Mutating a nanobody against Bacillus thioredoxin

Target, Bacillus thioredoxin: MKVIKFKQNACRPCQMLENFHTFELGVEPDITYNLSNGDDESINAAMKFGIMAAPVLVLVDDDENEIERIVGFDGKQDLIRDMFLKAGRIEG

Starting nanobody, numbered sequentially along the chain: QVQLVESGGGLVQAGGSLRLSCAASGRTSSVSAMGWFRRAPGKEREFVATIVFGIGITFYTDSVKGRFTISRDHAKNTVSLQMNSLRPEDTAVYYCAALVDPRFSRDSDTYNYWGQGTRVTVSA

This is the structural model for those sequences.
Amino acid sequence: MKVIKFKQNACRPCQMLENFHTFELGVEPDITYNLSNGDDESINAAMKFGIMAAPVLVLVDDDENEIERIVGFDGKQDLIRDMFLKAGRIEG
Amino acid sequence: QVQLVESGGGLVQAGGSLRLSCAASGRTSSVSAMGWFRRAPGKEREFVATIVFGIGITFYTDSVKGRFTISRDHAKNTVSLQMNSLRPEDTAVYYCAALVDPRFSRDSDTYNYWGQGTRVTVSA
């Protein structure tokens, strides 16, 4: 399983999410797409997963099929921790 | 129920410009993307451009990249297609379309709401 993050520039919840997973959980997503970059890879990924907001975390299986997603940051810290636990990126 | 009304079509010479507009009304809160499709005489309807709401990303079919620009006026629930450097092969009926799940934004069969179309004719 992998964790994919979608973000944008000038996005306060994106910065709060990044601060939380980096400094509080000590973990990074396996893939980060910054949709403000406008590159084809990020746009195609956003289209594949139907991304309509930022930030979004998507837990995927080994074939990159979506298992679950978390939209936004506020009030979701326990869900975010659980997602990284499920992916095996942090220890319980 | 979402209603879409296109405007701005017409006759233009090659190299010219047109701006299409699509006004959305009704229960628009579930709409996550709006775009443009076109049907040339004797051809299948093809994807032209889409804008995904919220995050504002846009994407285009290859033949219009660099010439067409899709944009949204959030305050007026309007999506526009600025078409520059028009070619005779751009001649078609242009349809505004809206959908709930942007994952399918290039696939005309998944769009929930359609306008009546506006004709664009580009003469040599």

However plausible they seem, the structures and binding effects described here are computed predictions, not measurements.

1. Does F53T/F59L/P102V/R103F send predicted binding up, down or leave it flat? Down. The nanobody loses two aromatic rings from its CDR2 loop, and a rigid proline and a positive charge from CDR3. Neither version can be placed reliably on the target, so contacts cannot explain the drop, and the starting design stays.

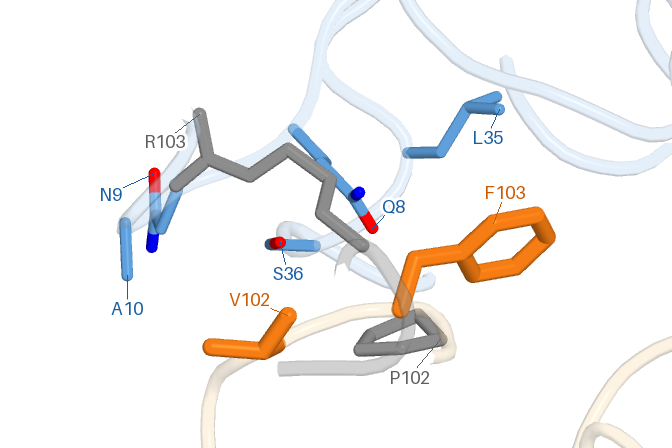
R103F and P102V near target Gln8, Asn9 and Leu35, with the old binder overlaid on the new pose (old side chains gray, new ones orange, target residues blue). Each close-up shows one of several predicted models, with close polar atoms joined by dashes; only those that persist from model to model count as bonds in the text.

2. Does R103D/R106G damage predicted binding? It does; binding suffers. Two CDR3 arginines give way to an acid and a flexible glycine, making the loop more negative. That may suit the target poorly, but there is no dependable model of the complex to check.

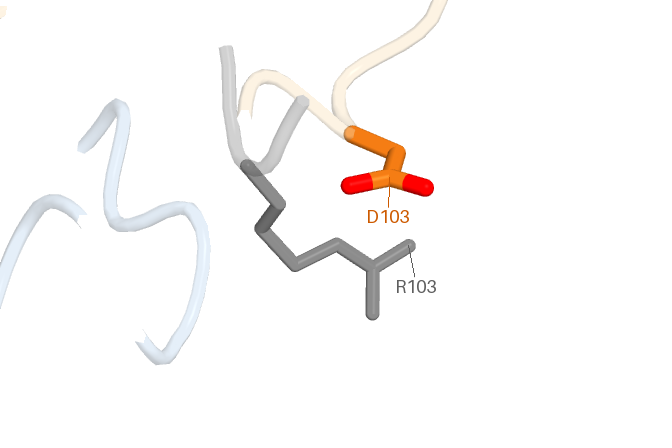
R103D, with the old binder overlaid on the new pose and no target residue in range.

3. Is predicted binding compromised by S32K/V52P? No, it is about the same. This variant does settle into a defined position, with its Pro52 resting against target Met52 and its Lys32 grazing the same residue. The contacts bring no clear advantage, so the starting design remains the best design so far.

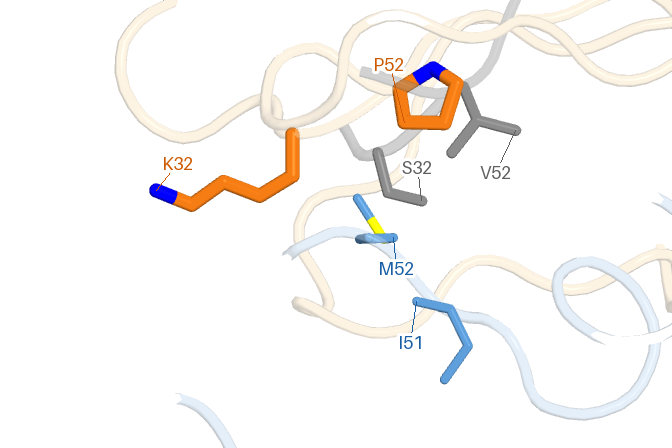
V52P and S32K beside target Ile51 and Met52.

4. Up, down or flat: where does F53Y/I55E/R103S take modelled binding? Down. The nanobody gains a hydroxyl at 53, trades a hydrophobic side chain for an acid at 55 and loses Arg103. With the binding geometry uncertain, no single mutation can be blamed.

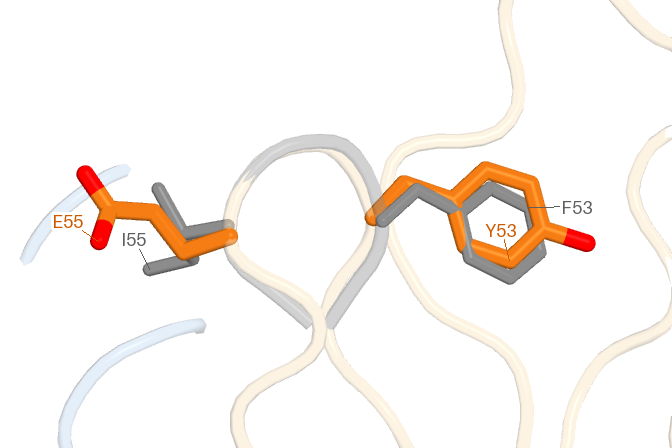
I55E and F53Y, with the old binder overlaid on the new pose and no target residue in range.

5. Is F53A/R103L expected to harm binding? It is; binding weakens. Alanine removes a CDR2 ring, and leucine keeps some of arginine's bulk without its charge. Either loss could matter, and no trustworthy contacts are available to separate them.

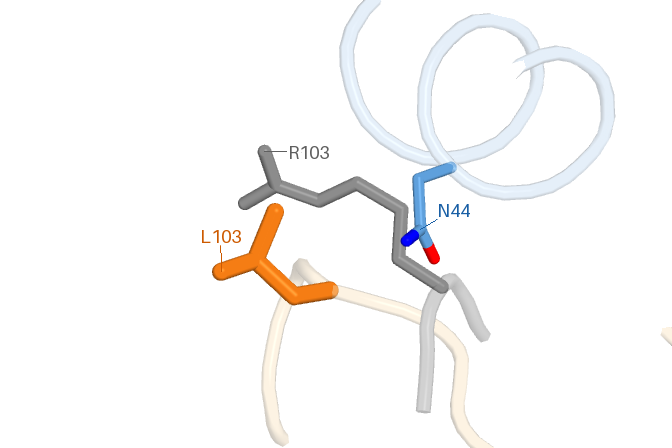
R103L near target Asn44, with the old binder overlaid on the new pose.

6. Does D101S/R106K compromise computed binding? Yes, it does. These CDR3 mutations are fairly mild, removing one negative charge and exchanging one basic residue for another. The placement on the target is again unresolved, leaving the decline unexplained.

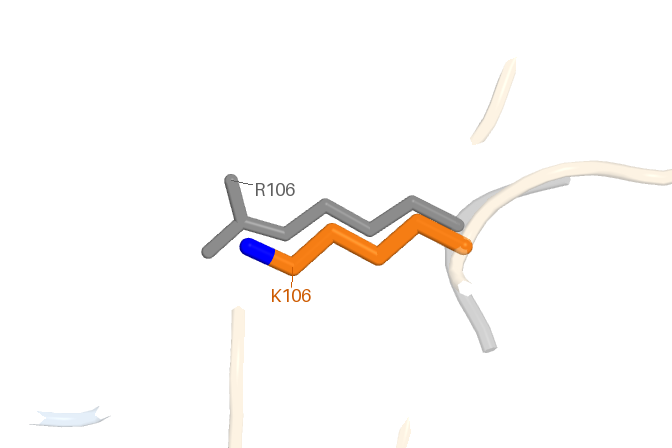
R106K, with the old binder overlaid on the new pose and no target residue in range.

7. Which way does predicted binding move with I57T/P102Y/R103W? Down. Two large aromatics enter CDR3 and CDR2 becomes more polar, without yielding a well-defined complex. Every variant lacking the nanobody's Arg103 has fared worse, which suggests the arginine is useful, although it never changes alone.

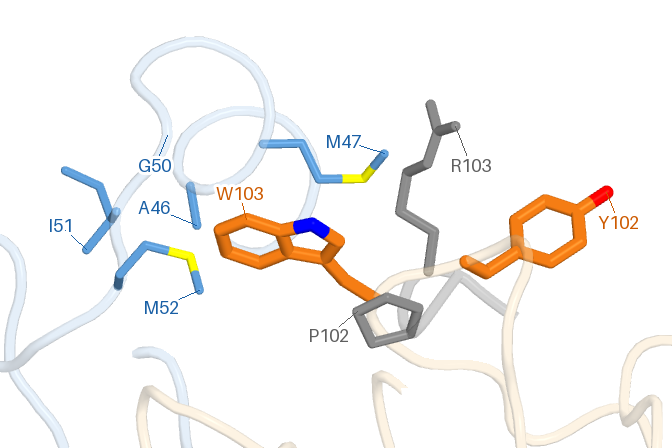
R103W and P102Y near target Met47, Gly50 and Met52, with the old binder overlaid on the new pose.

8. Does V31I/P102E/D107A damage modelled binding? It doesn't; binding improves, and this becomes the best design so far. The nanobody now has a defined position, in which Glu102 brushes target Met52 while Ile31 and Ala107 make no lasting contact. So little contact hardly explains the gain, though replacing proline may let CDR3 take a more suitable shape.

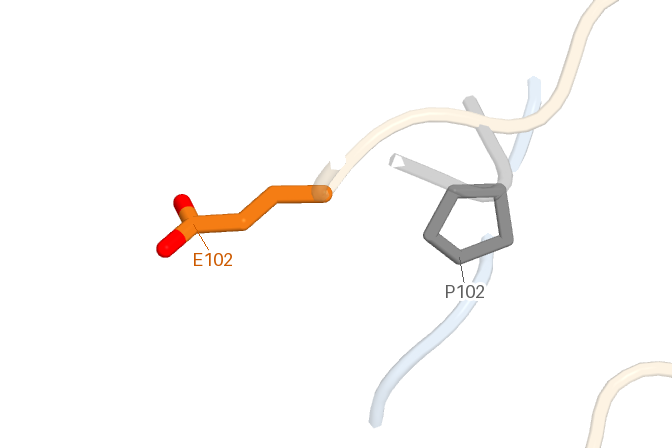
P102E, with the old binder overlaid on the new pose and no target residue in range.

9. Is predicted binding compromised by V52A/I57V/D101S/Y111W? No, it strengthens, and all four mutations carry forward. The nanobody's smaller Ala52 still sits against target Met52, and Val57 keeps target Leu35 while giving up Ile43. Position 101 still only skims Met52, and 111 stays off the interface. These residues gain no contacts, so the cause is unclear; smaller CDR2 side chains may simply fit more comfortably.

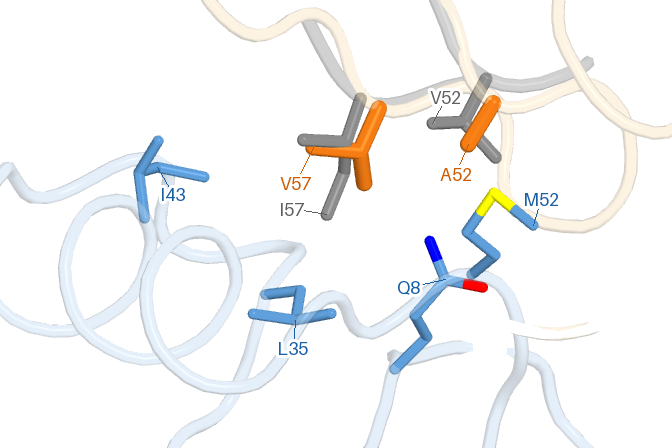
I57V and V52A with target Gln8, Leu35, Ile43 and Met52.

10. Does A33G/R103G move expected binding up, down or not at all? Down, by a lot. In the best design so far, Ala33 only grazes target Met52, but Arg103 lies against target Gly50 and Arg69 and forms a salt bridge with Glu66. The variant has no reliable placement. Losing the salt bridge is a likely cause, outweighing any relief of repulsion from Arg69, although two new glycines may also loosen the loops.

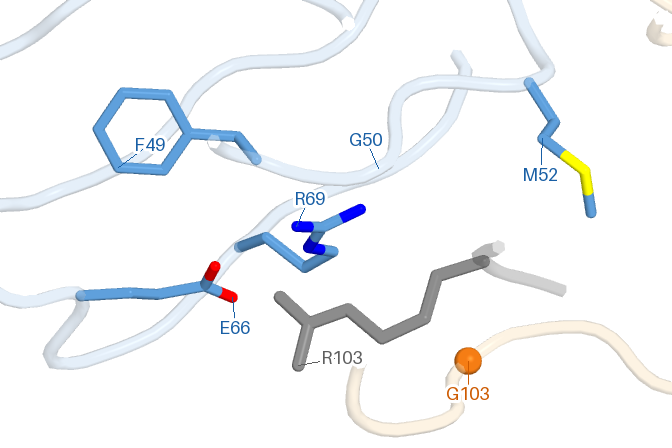
R103G overlaid on the earlier pose, near target Gly50, Glu66 and Arg69.

11. Does I55Y/F59M/L99V/S101E hurt predicted binding? It does, badly, and the complex loses its defined arrangement. Beforehand, the nanobody's Ile55 nestles against target Gln8, Met52 and Ala53, with a backbone hydrogen bond to Gln8. Its Phe59 covers target Ile43, Ala46 and Met47, while Leu99 presses on Met52 and Ser101 brushes it. Reshaping three hydrophobic contacts and adding a charge nearby probably spoils the fit.

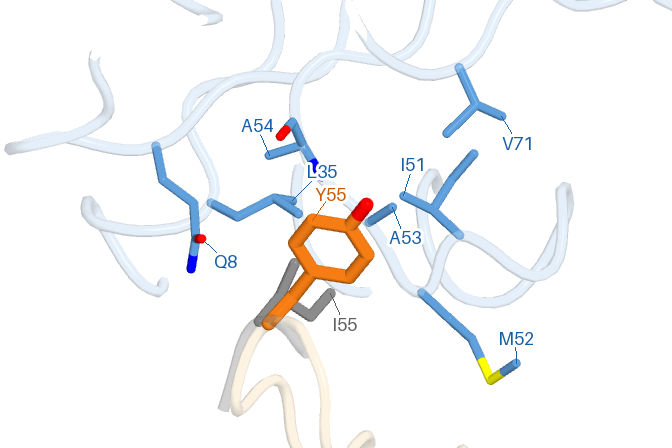
I55Y overlaid on the earlier pose, near target Gln8, Met52 and Ala53.

12. Is modelled binding compromised by F59M/S101L? Yes, severely, with no dependable placement left. Flexible methionine may be a poor substitute for the flat ring of Phe59 against the target's helical Ile43, Ala46 and Met47. Leucine at 101 could also crowd target Met52, which serine only just reaches.

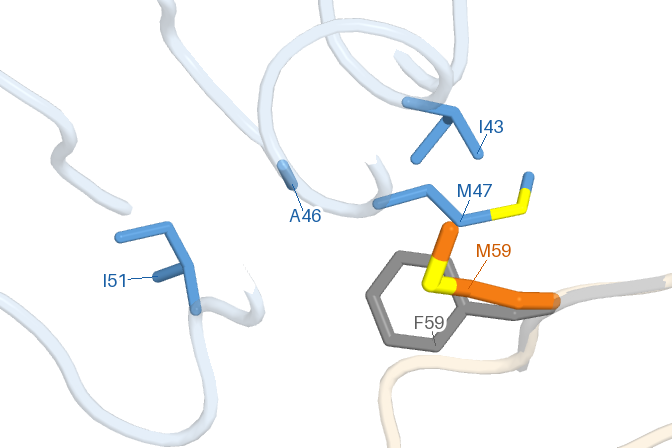
F59M overlaid on the earlier pose, near target Ile43, Ala46 and Met47.

13. Up, down or flat: what is predicted for F104K/R106N? Sharply down. The nanobody's Phe104 lies against target Met47, Gly50 and Met52 and shares a backbone-to-backbone hydrogen bond with Gly50, while Arg106 leans on Met47. The variant cannot be positioned with confidence, plausibly because a charged lysine is ill suited to this nonpolar patch.

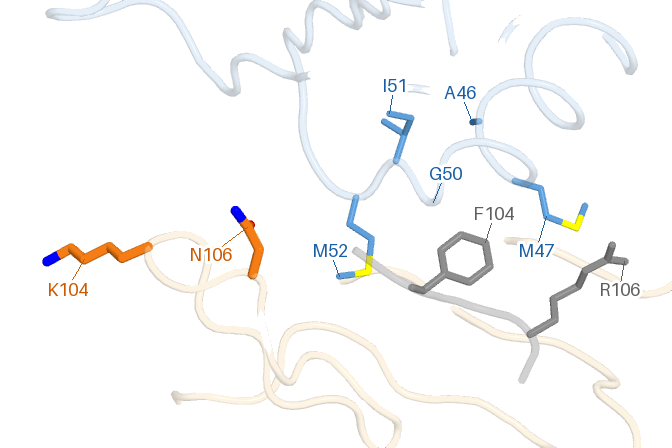
F104K and R106N overlaid on the earlier pose, near target Met47, Gly50 and Met52.

14. Does S29F/S32N damage computed binding? It doesn't; binding improves, and both CDR1 mutations join the best design so far. Position 29 has no consistent target contact before or after, and Asn32 grazes target Met52 as serine did. The contacts do not account for the gain, which may come from the loop's own shape.

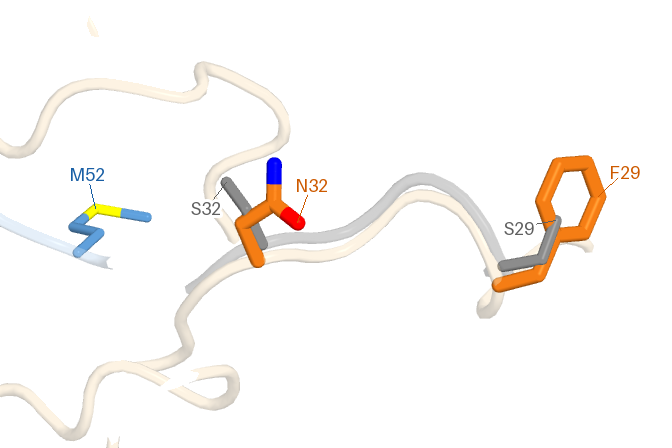
S32N and S29F with target Met52.

15. Does G54I/R106P/S108A/D109E compromise predicted binding? No, it strengthens it greatly, and all four are kept. Ile54, like the glycine before it, only brushes target Met52, and positions 108 and 109 remain out of steady contact. Pro106 gives up arginine's contact with target Met47, while the nanobody's framework Phe47 now rests on that methionine. Isoleucine and proline both restrict the backbone, so firmer loops and the new aromatic contact may each contribute.

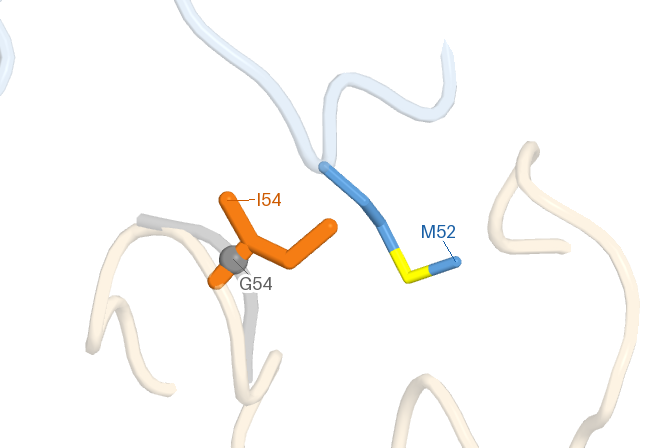
G54I beside target Met52.

16. Which way does I54G/S101G/A108S/N112D take modelled binding? Far down. The contacts offer no explanation: nanobody positions 54 and 101 still skim target Met52, and 108 and 112 still have no regular partner. Two added glycines could make the loops more mobile and costlier to order on binding.

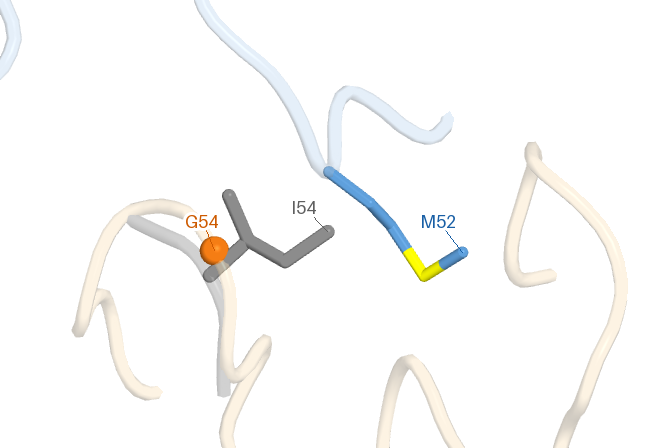
I54G beside target Met52.

17. Is I54G/V57L/S101D/A107D expected to damage binding? It is; binding suffers heavily. Leu57 meets target Ile43 where valine met Leu35, and the nanobody's Lys65 loses its hydrogen bond to target Asn44. Position 101 still grazes Met52 and 107 stays clear of the target. This round and the previous one both restore Gly54, which hints that isoleucine matters there despite its slight contact.

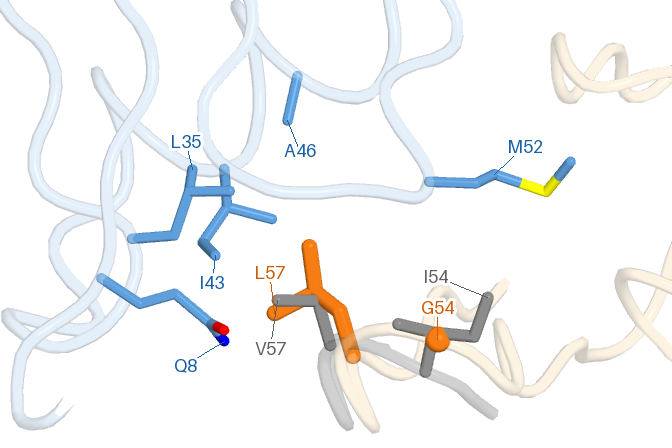
V57L and I54G with target Leu35, Ile43 and Met52.

18. Is predicted binding compromised by A52W/F59L/E102W? Yes, greatly, and the binding geometry becomes uncertain. Tryptophan may be too large where the nanobody's Ala52 meets target Met52, or where Glu102 lightly touches Gly50 and Met52. Leucine also removes the Phe59 ring from target Ile43, Ala46 and Met47, as methionine did in earlier losses.

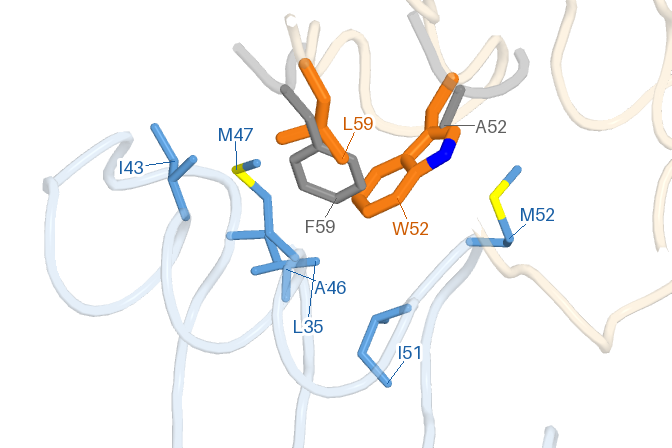
F59L and A52W overlaid on the earlier pose, near target Ile43, Met47 and Met52.

19. Does I55N/E102S/F104Y send computed binding up, down or leave it flat? Steeply down, with no reliable placement. Asparagine puts a polar amide where Ile55 fits against target Gln8, Met52 and Ala53, and tyrosine adds a hydroxyl to the ring lying on Met47, Gly50 and Met52. Burying those polar groups probably costs more than losing Glu102's glancing contacts, though the effects are not separated.

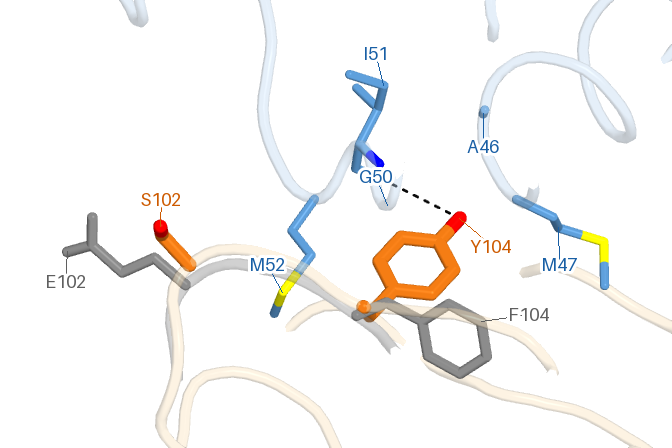
F104Y and E102S overlaid on the earlier pose, near target Met47, Gly50 and Met52.

The best design overall comes from round 15 and combines the mutations of rounds 8, 9, 14 and 15. It is predicted to bind far better than the start, with a confidently modelled interface.

Its sequence: QVQLVESGGGLVQAGGSLRLSCAASGRTFSINAMGWFRRAPGKEREFVATIAFIIGVTFYTDSVKGRFTISRDHAKNTVSLQMNSLRPEDTAVYYCAALVSERFSPAAETWNYWGQGTRVTVSA

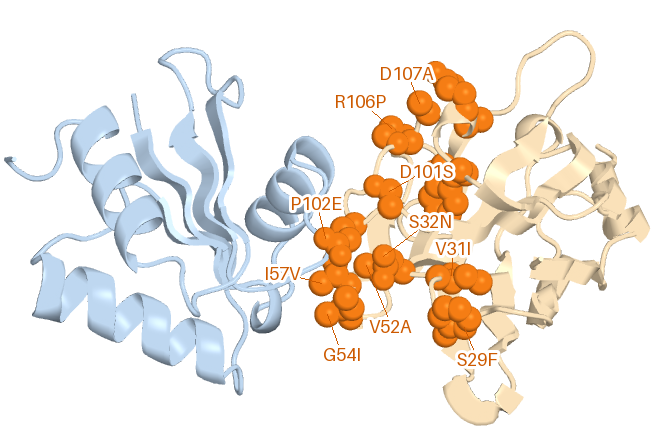
The whole final complex, with the target pale blue, the nanobody pale orange and side chains that differ from the start as orange spheres.

What does this target want from a binder? The predictions favor hydrophobic cover for its Met47 and Met52. On the nanobody, that means phenylalanine at 104 spanning both, at 59 over target Ile43, Ala46 and Met47, and at 47 against Met47. Aliphatic side chains complete the patch, with Ala52, Ile55 and Leu99 around target Met52 and Val57 on Leu35. Polar links run from Arg103 to target Glu66, from Lys65 to Asn44, and from the backbones of Ile55 and Phe104 to Gln8 and Gly50. Ile54 and Pro106 may help by steadying the loops.

The predictions disfavor replacing the nanobody's Arg103 or Phe59, putting polar groups at 55 or 104, placing a bulky ring at 52 and adding glycines to the loops. Because every round changes several residues together, each of these preferences is an inference.